# Substitutions in a minibinder against ribosomal RNA large subunit methyltransferase H

The target was ribosomal RNA large subunit methyltransferase H from Gemmatimonadota.

Target sequence: MTRILVASVGRNRASPLRRATEEYEDRLRRYIRFDTVVVGPARLPDARAAEAQEREGAALERRLPDDLELIALTREGERWTTRALADYLDDMRTYGRPGAAFAIGGAHGLAPRLLVRARARLALSAMTLPHEVARLVLTEQLYRAATILRGEPYHKGP

Starting binder sequence: SEAEEELEKAVEQLVEYSKSAYDTPEAMKKQFPIFKKALKAVGEEKGLSEEYTQKKIDEAMNQ

Predicted complex (target, then binder):
Amino acid sequence: MTRILVASVGRNRASPLRRATEEYEDRLRRYIRFDTVVVGPARLPDARAAEAQEREGAALERRLPDDLELIALTREGERWTTRALADYLDDMRTYGRPGAAFAIGGAHGLAPRLLVRARARLALSAMTLPHEVARLVLTEQLYRAATILRGEPYHKGP
Amino acid sequence: SEAEEELEKAVEQLVEYSKSAYDTPEAMKKQFPIFKKALKAVGEEKGLSEEYTQKKIDEAMNQ
Repeated sequence: MTRILVASVGRNRASPLRRATEEYEDRLRRYIRFDTVVVGPARLPDARAAEAQEREGAALERRLPDDLELIALTREGERWTTRALADYLDDMRTYGRPGAAFAIGGAHGLAPRLLVRARARLALSAMTLPHEVARLVLTEQLYRAATILRGEPYHKGP
Repeated sequence: SEAEEELEKAVEQLVEYSKSAYDTPEAMKKQFPIFKKALKAVGEEKGLSEEYTQKKIDEAMNQ
């Protein structure tokens, strides 16, 4: 069964953005198997950004199933339209592929080895997004894509 | 203040995303309620009124 994993670096605590994200996650679960994992940030000074990035990357990598296609979120990535995302999910379901893992790095971004490993690099916005905003935006995009695949209105009329 | 700047940044980020993700202002207004509720709660957590947060959302939306 095709499934989506969102793996992110961040604090796993209640917040207004996390609650909004959970609402979209609940909606998304009606369409596709969806899981999320959060690994803690490496709390290191900015001067040690590469070390923080590597520690966070290692933690993420341990949570990434080998059978899921890795999509790395980075501001240098390709902007996907919602339609392109929907087509990607449709292809996975149509051809029985296991699924995808979307990875969101911490304050310093994803470790370079995850970027190299990724099947694709995705940018959600031209702006750099903090991880909680990136999670919310990604989850909303996934929900929107899922509604497109089912022919269901998300924003059709009243 | 720092609280105001942080809220304004979050507002700009979500509004900018929403403008690029939706085809019309009407579609954006229908889809934005969850983001708006979250932004108002962020403002409240920082000691800012809902009215202040709504004002910043309206300003960002109208640019």

All structures and binding outcomes described here were predicted computationally rather than measured.

## 1. Q13R+I34K

The Q13R+I34K variant was predicted to be a worse binder than the starting design. Binder Q13, in helix 1, had rested against target M127, L129 and P130 and hydrogen-bonded to the T128 backbone. Binder I34, in helix 2, had met target A20, E23 and Y24. The variant could not be placed reliably, but positive charges may suit these largely nonpolar patches poorly.

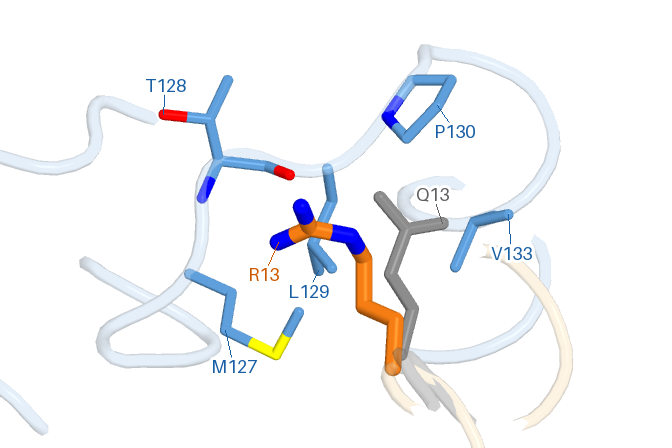
Q13R is overlaid on the earlier pose, with the old side chain gray, the new one orange and target M127, T128, L129, P130 and V133 blue. In every panel, a dashed line is a polar contact in that particular model; the description keeps to bonds found in a majority of the models.

## 2. L14V

Given L14V, the design was expected to fall short of the running best in binding. Binder L14, in helix 1, had packed against target V133 and L136. No dependable pose emerged, although the shorter, β-branched valine plausibly reached this hydrophobic surface less well or weakened its own helix.

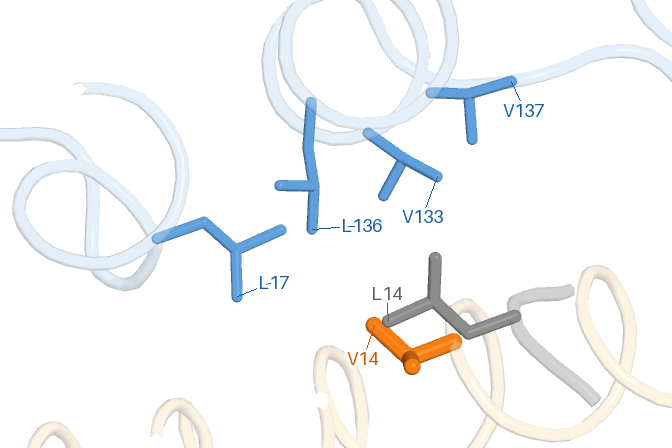
L14V is shown with target L17, V133, L136 and V137.

## 3. F35R+A38S

As a pair, F35R+A38S appeared to disfavor predicted binding. In binder helix 2, F35 had lain against target L136 and E140, while A38 only grazed target P16, L17 and A20. The new arrangement was uncertain. Lost aromatic packing was a possible cause, but the serine may also have contributed.

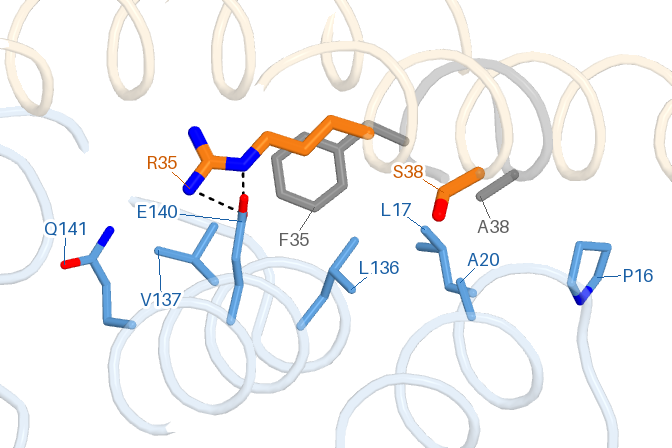
F35R+A38S is shown with target P16, L17, A20, L136 and E140.

## 4. A21Q

The predictions suggested that A21Q alone might well tighten binding, and this design became the running best. Binder A21, in helix 1, had scarcely reached target Q141 and R144, whereas glutamine hydrogen-bonded to target T82 and Q141. The longer polar side chain apparently outweighed the loss of a hydrogen bond between binder Y22 and target E140.

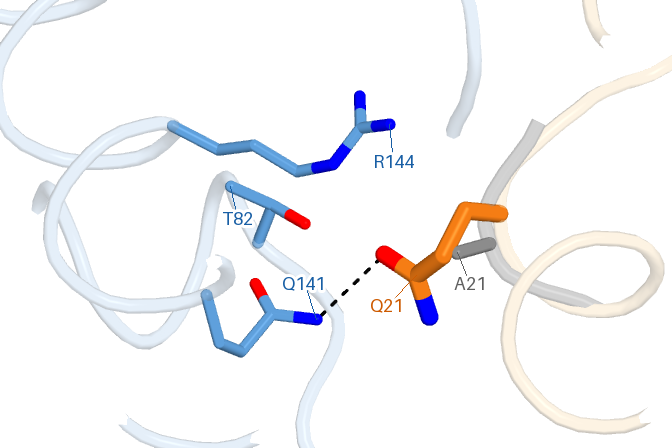
A21Q is shown with target T82, Q141 and R144.

## 5. Q13M+A41E

In the modelling, Q13M+A41E looked like a better binder than the running best, and both substitutions were kept. Binder M13 retained the packing against target M127, L129 and P130 and extended it to V133, as suits a flexible nonpolar side chain. In helix 2, binder E41 kept alanine's contact with target P16 and added a salt bridge to target R19. Either change could have produced the gain.

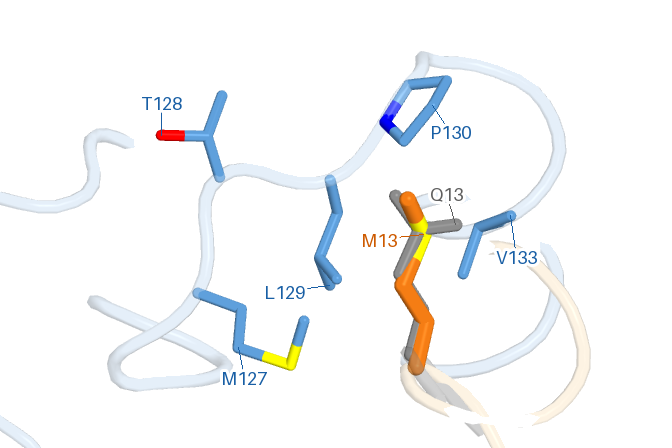
Q13M is shown with target M127, T128, L129, P130 and V133.

## 6. L14K+E45H

With L14K+E45H, binding was expected to fall far short of the running best. Binder L14 had contacted target L136, and binder E45, in helix 2, had contacted target P16. The variant had no reliable placement. A charge facing hydrophobic surface was a plausible liability, though its effect was not separated from that of histidine.

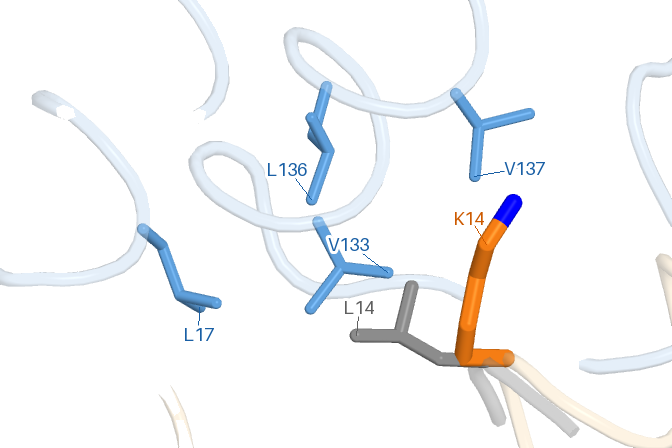
L14K is overlaid on the earlier pose beside target L17, V133, L136 and V137.

## 7. L14M+F35Y

Taken together, L14M+F35Y appeared to disfavor computed binding strongly. Binder L14 and F35 had both packed against target L136, with F35 also meeting target Y24 and E140. Although both substitutions were conservative, the pose became uncertain, suggesting little tolerance here for a different shape, an added hydroxyl or both.

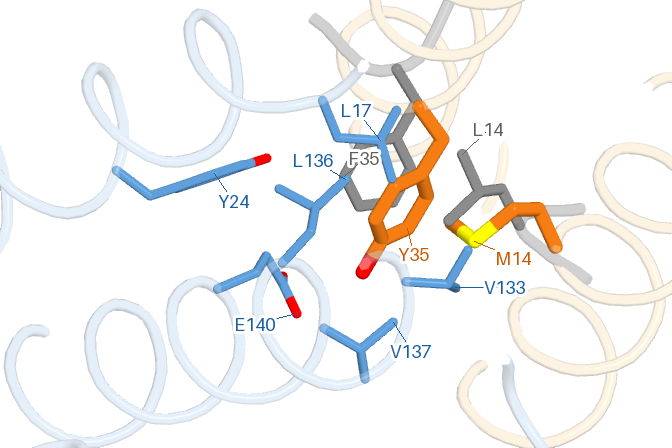
L14M+F35Y is shown with target L17, Y24, V133, L136, V137 and E140.

## 8. Q21N+D23Y

The Q21N+D23Y design was predicted to bind far less tightly than the running best. Binder N21, shorter than glutamine, kept the hydrogen bond to target Q141 but lost target T82 and R144. In the binder's loop, D23 had only skimmed the target's C-terminus. Its replacement packed against target R144, while binder Y22 lost its hydrogen bond and packing there, suggesting an unfavorable exchange. Binder E12 also lost contact with target M127.

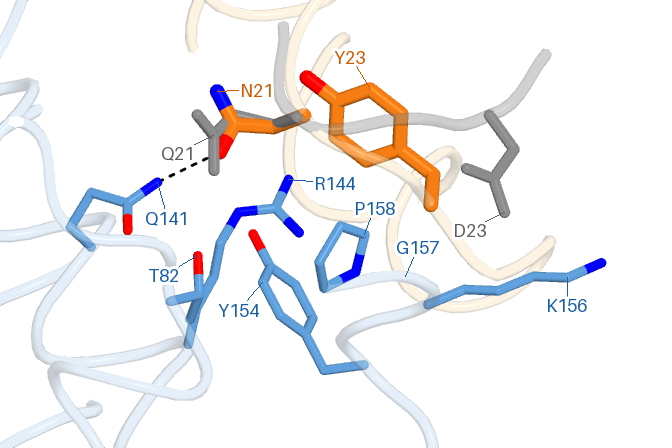
Q21N+D23Y is shown with target T82, Q141, R144, Y154 and K156.

## 9. A10L+T24S

In combination, A10L+T24S appeared to favor predicted binding, and both were carried forward. Binder A10, in helix 1, had made no persistent contact, whereas leucine reached target L17. Binder loop position 24 stayed uninvolved. Elsewhere, binder A27 gained target K156, while binder E12 and V42 lost target M127 and L17, respectively. The new hydrophobic contact may have helped, but it was not tested alone.

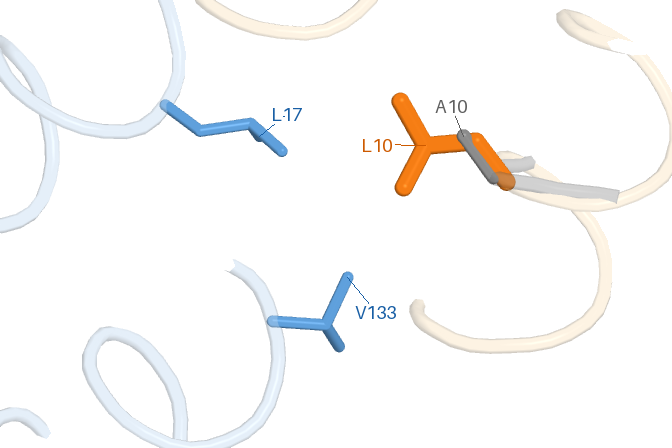
A10L is shown with target L17 and V133.

## 10. P25L+Q31G

By prediction, P25L+Q31G might well bind more tightly than the running best, which it replaced. In binder helix 2, position 25 had no stable target contact before or after. Binder Q31 had packed against target Y154, whereas glycine only brushed target Y24 and Y154. These contacts did not explain the improvement.

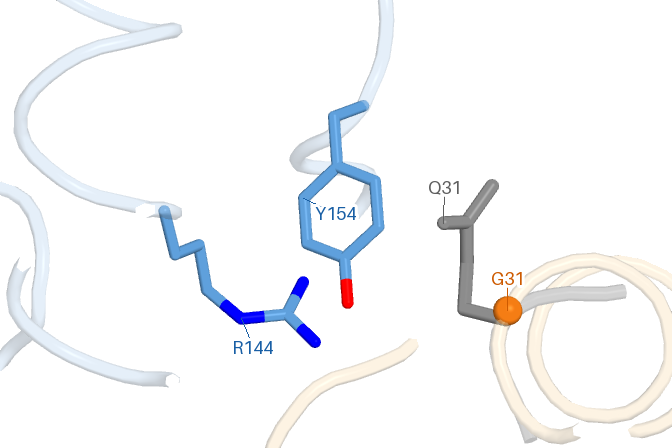
Q31G is shown with target R144 and Y154.

## 11. S18A+T53V

As modelled, S18A+T53V looked like a worse binder than the running best. Neither binder position, in helices 1 and 3 respectively, consistently touched the target before or after. Binder E12 regained target M127, which left the decline unexplained.

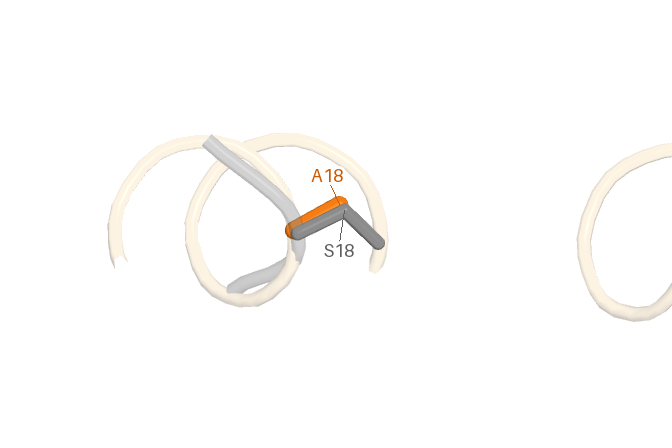
S18A is shown with no target residue close enough to draw.

## 12. Y17E+F35L

Given Y17E+F35L, the design was expected to trail the running best in binding by a wide margin. Binder Y17, in helix 1, had packed against target V137, E140 and Q141, hydrogen-bonding to E140 and Q141. Glutamate kept V137 and the Q141 bond and touched target S125, but lost E140, perhaps through charge repulsion. Binder L35 kept target Y24 and L136 but also lost E140, and binder Q21 lost its bond to Q141. A new backbone hydrogen bond from binder G31 to target Y24 and packing of binder I34 against target R27 evidently did not compensate.

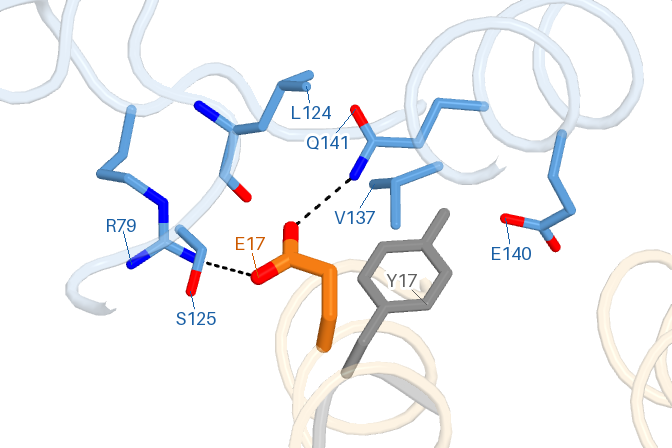
Y17E is shown with target S125, V137, E140 and Q141.

## 13. S20E+A60R

Jointly, S20E+A60R appeared neutral for predicted binding and was not adopted. Binder S20, in helix 1, had lacked a lasting contact, whereas glutamate formed a salt bridge with target R79. Binder position 60, in helix 3, remained outside the interface. The ion pair may merely have repaid the cost of removing water from its charges.

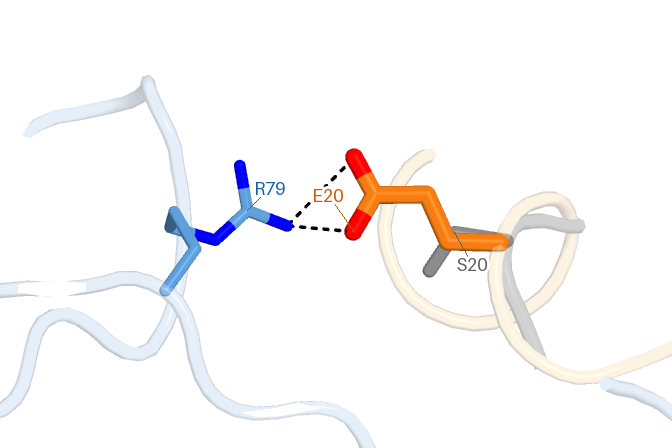
S20E is shown with target R79.

## 14. E12L+S20E

The computation indicated that E12L+S20E might well bind as tightly as the running best, which was retained. Binder E20 again paired with target R79, while position 12, in helix 1, made no stable contact as either residue. The same result with a different partner substitution suggested that this salt bridge added little.

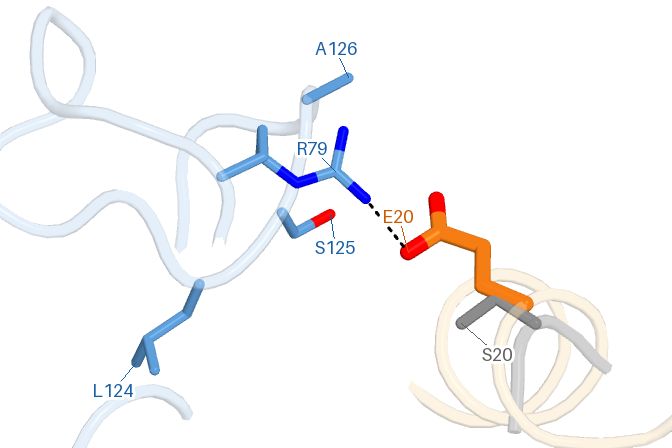
S20E is shown with target R79, L124, S125 and A126.

## 15. E12L+E44K

In the predictions, E12L+E44K looked like neither a better nor a worse binder than the running best, and it was not kept. Binder positions 12 and 44, the latter in helix 2, did not engage the target consistently before or after, which fitted the neutral result.

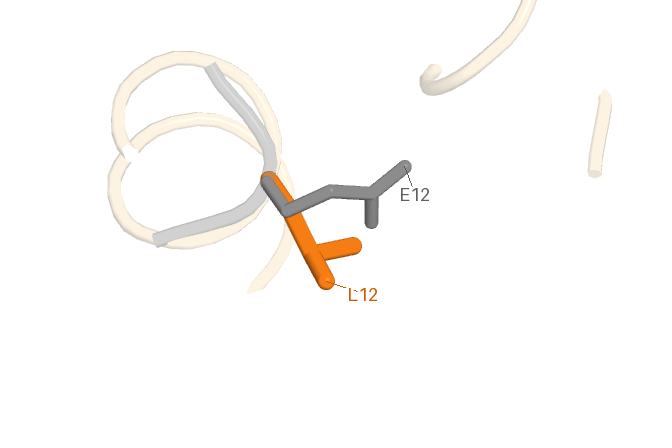
E12L is shown with no target residue near enough to include.

## 16. Y17N+E45V

With Y17N+E45V, expected binding fell far below that of the running best. Binder N17 retained only target V137, giving up tyrosine's packing and hydrogen bonds with target E140 and Q141. Binder V45 lost glutamate's contact with target P16, and binder Q21 lost its bond to Q141, although binder V42 regained target L17. Asparagine was probably too short to replace tyrosine, but either substitution could have contributed.

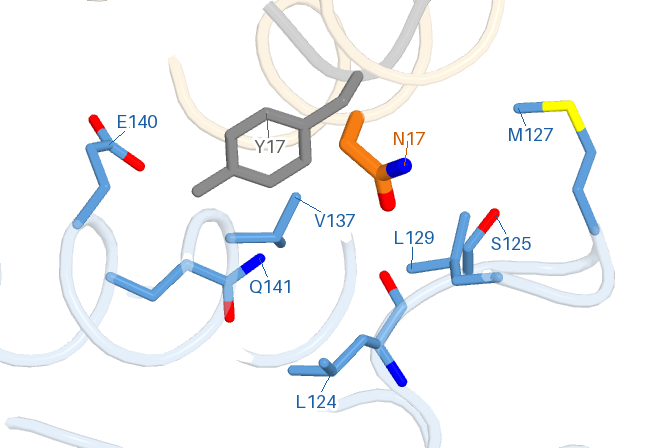
Y17N is shown with target M127, L129, V137, E140 and Q141.

## 17. E41I

Taken on its own, E41I appeared to disfavor predicted binding strongly, and glutamate was retained. Binder I41 still packed against target P16 but could not form the salt bridge to target R19. This isolated change suggested that the charge pairing mattered considerably.

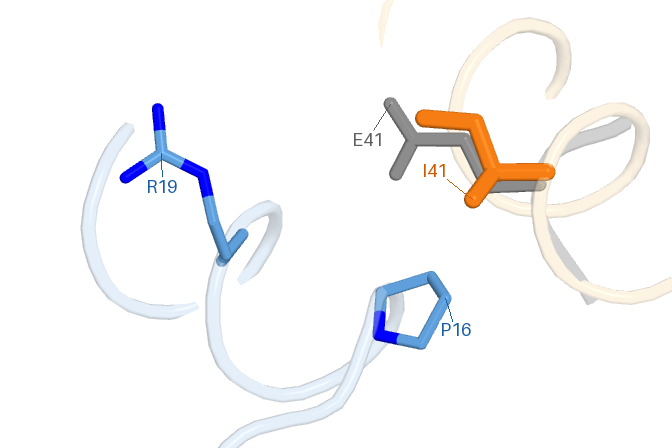
E41I is shown with target P16 and R19.

## Final design and interface preferences

The overall best was design 10, which carried A10L+Q13M+A21Q+T24S+P25L+Q31G+A41E. It was predicted to bind far better than the start, with a confidently modelled interface.

Final binder sequence: SEAEEELEKLVEMLVEYSKSQYDSLEAMKKGFPIFKKALKEVGEEKGLSEEYTQKKIDEAMNQ

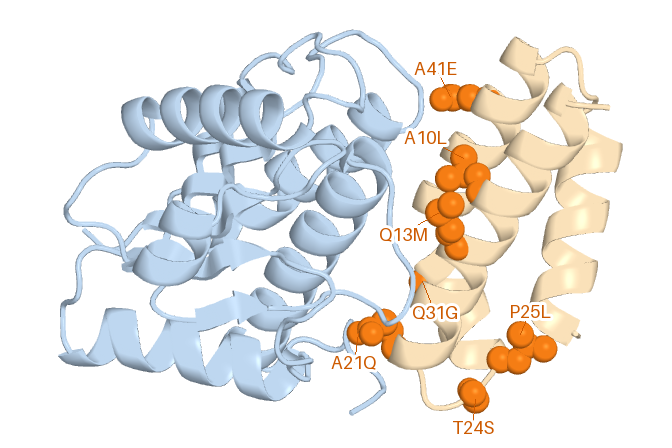
The final complex is shown with the target pale blue, the binder pale orange and side chains that differ from the start as orange spheres.

The predictions favored nonpolar side chains over the target's hydrophobic surface: binder L10 against target L17, M13 against the M127–V133 stretch, L14 and F35 against L136, and I34 against A20 and Y24. On the polar side, they favored long hydrogen-bonding residues, with binder Y17 reaching target E140 and Q141, Q21 reaching T82 and Q141, and Y22 reaching R144. Binder E41, V42 and E45 covered target P16, with glutamate preferred at position 41 opposite target R19, whereas a salt bridge to target R79 brought no evident gain.

The predictions disfavored valine at binder position 14 and isoleucine at 41. On the weaker evidence of paired substitutions, they also argued against positive charges at binder positions 13, 14, 34 and 35, shortening Q21, and replacing Y17 or F35.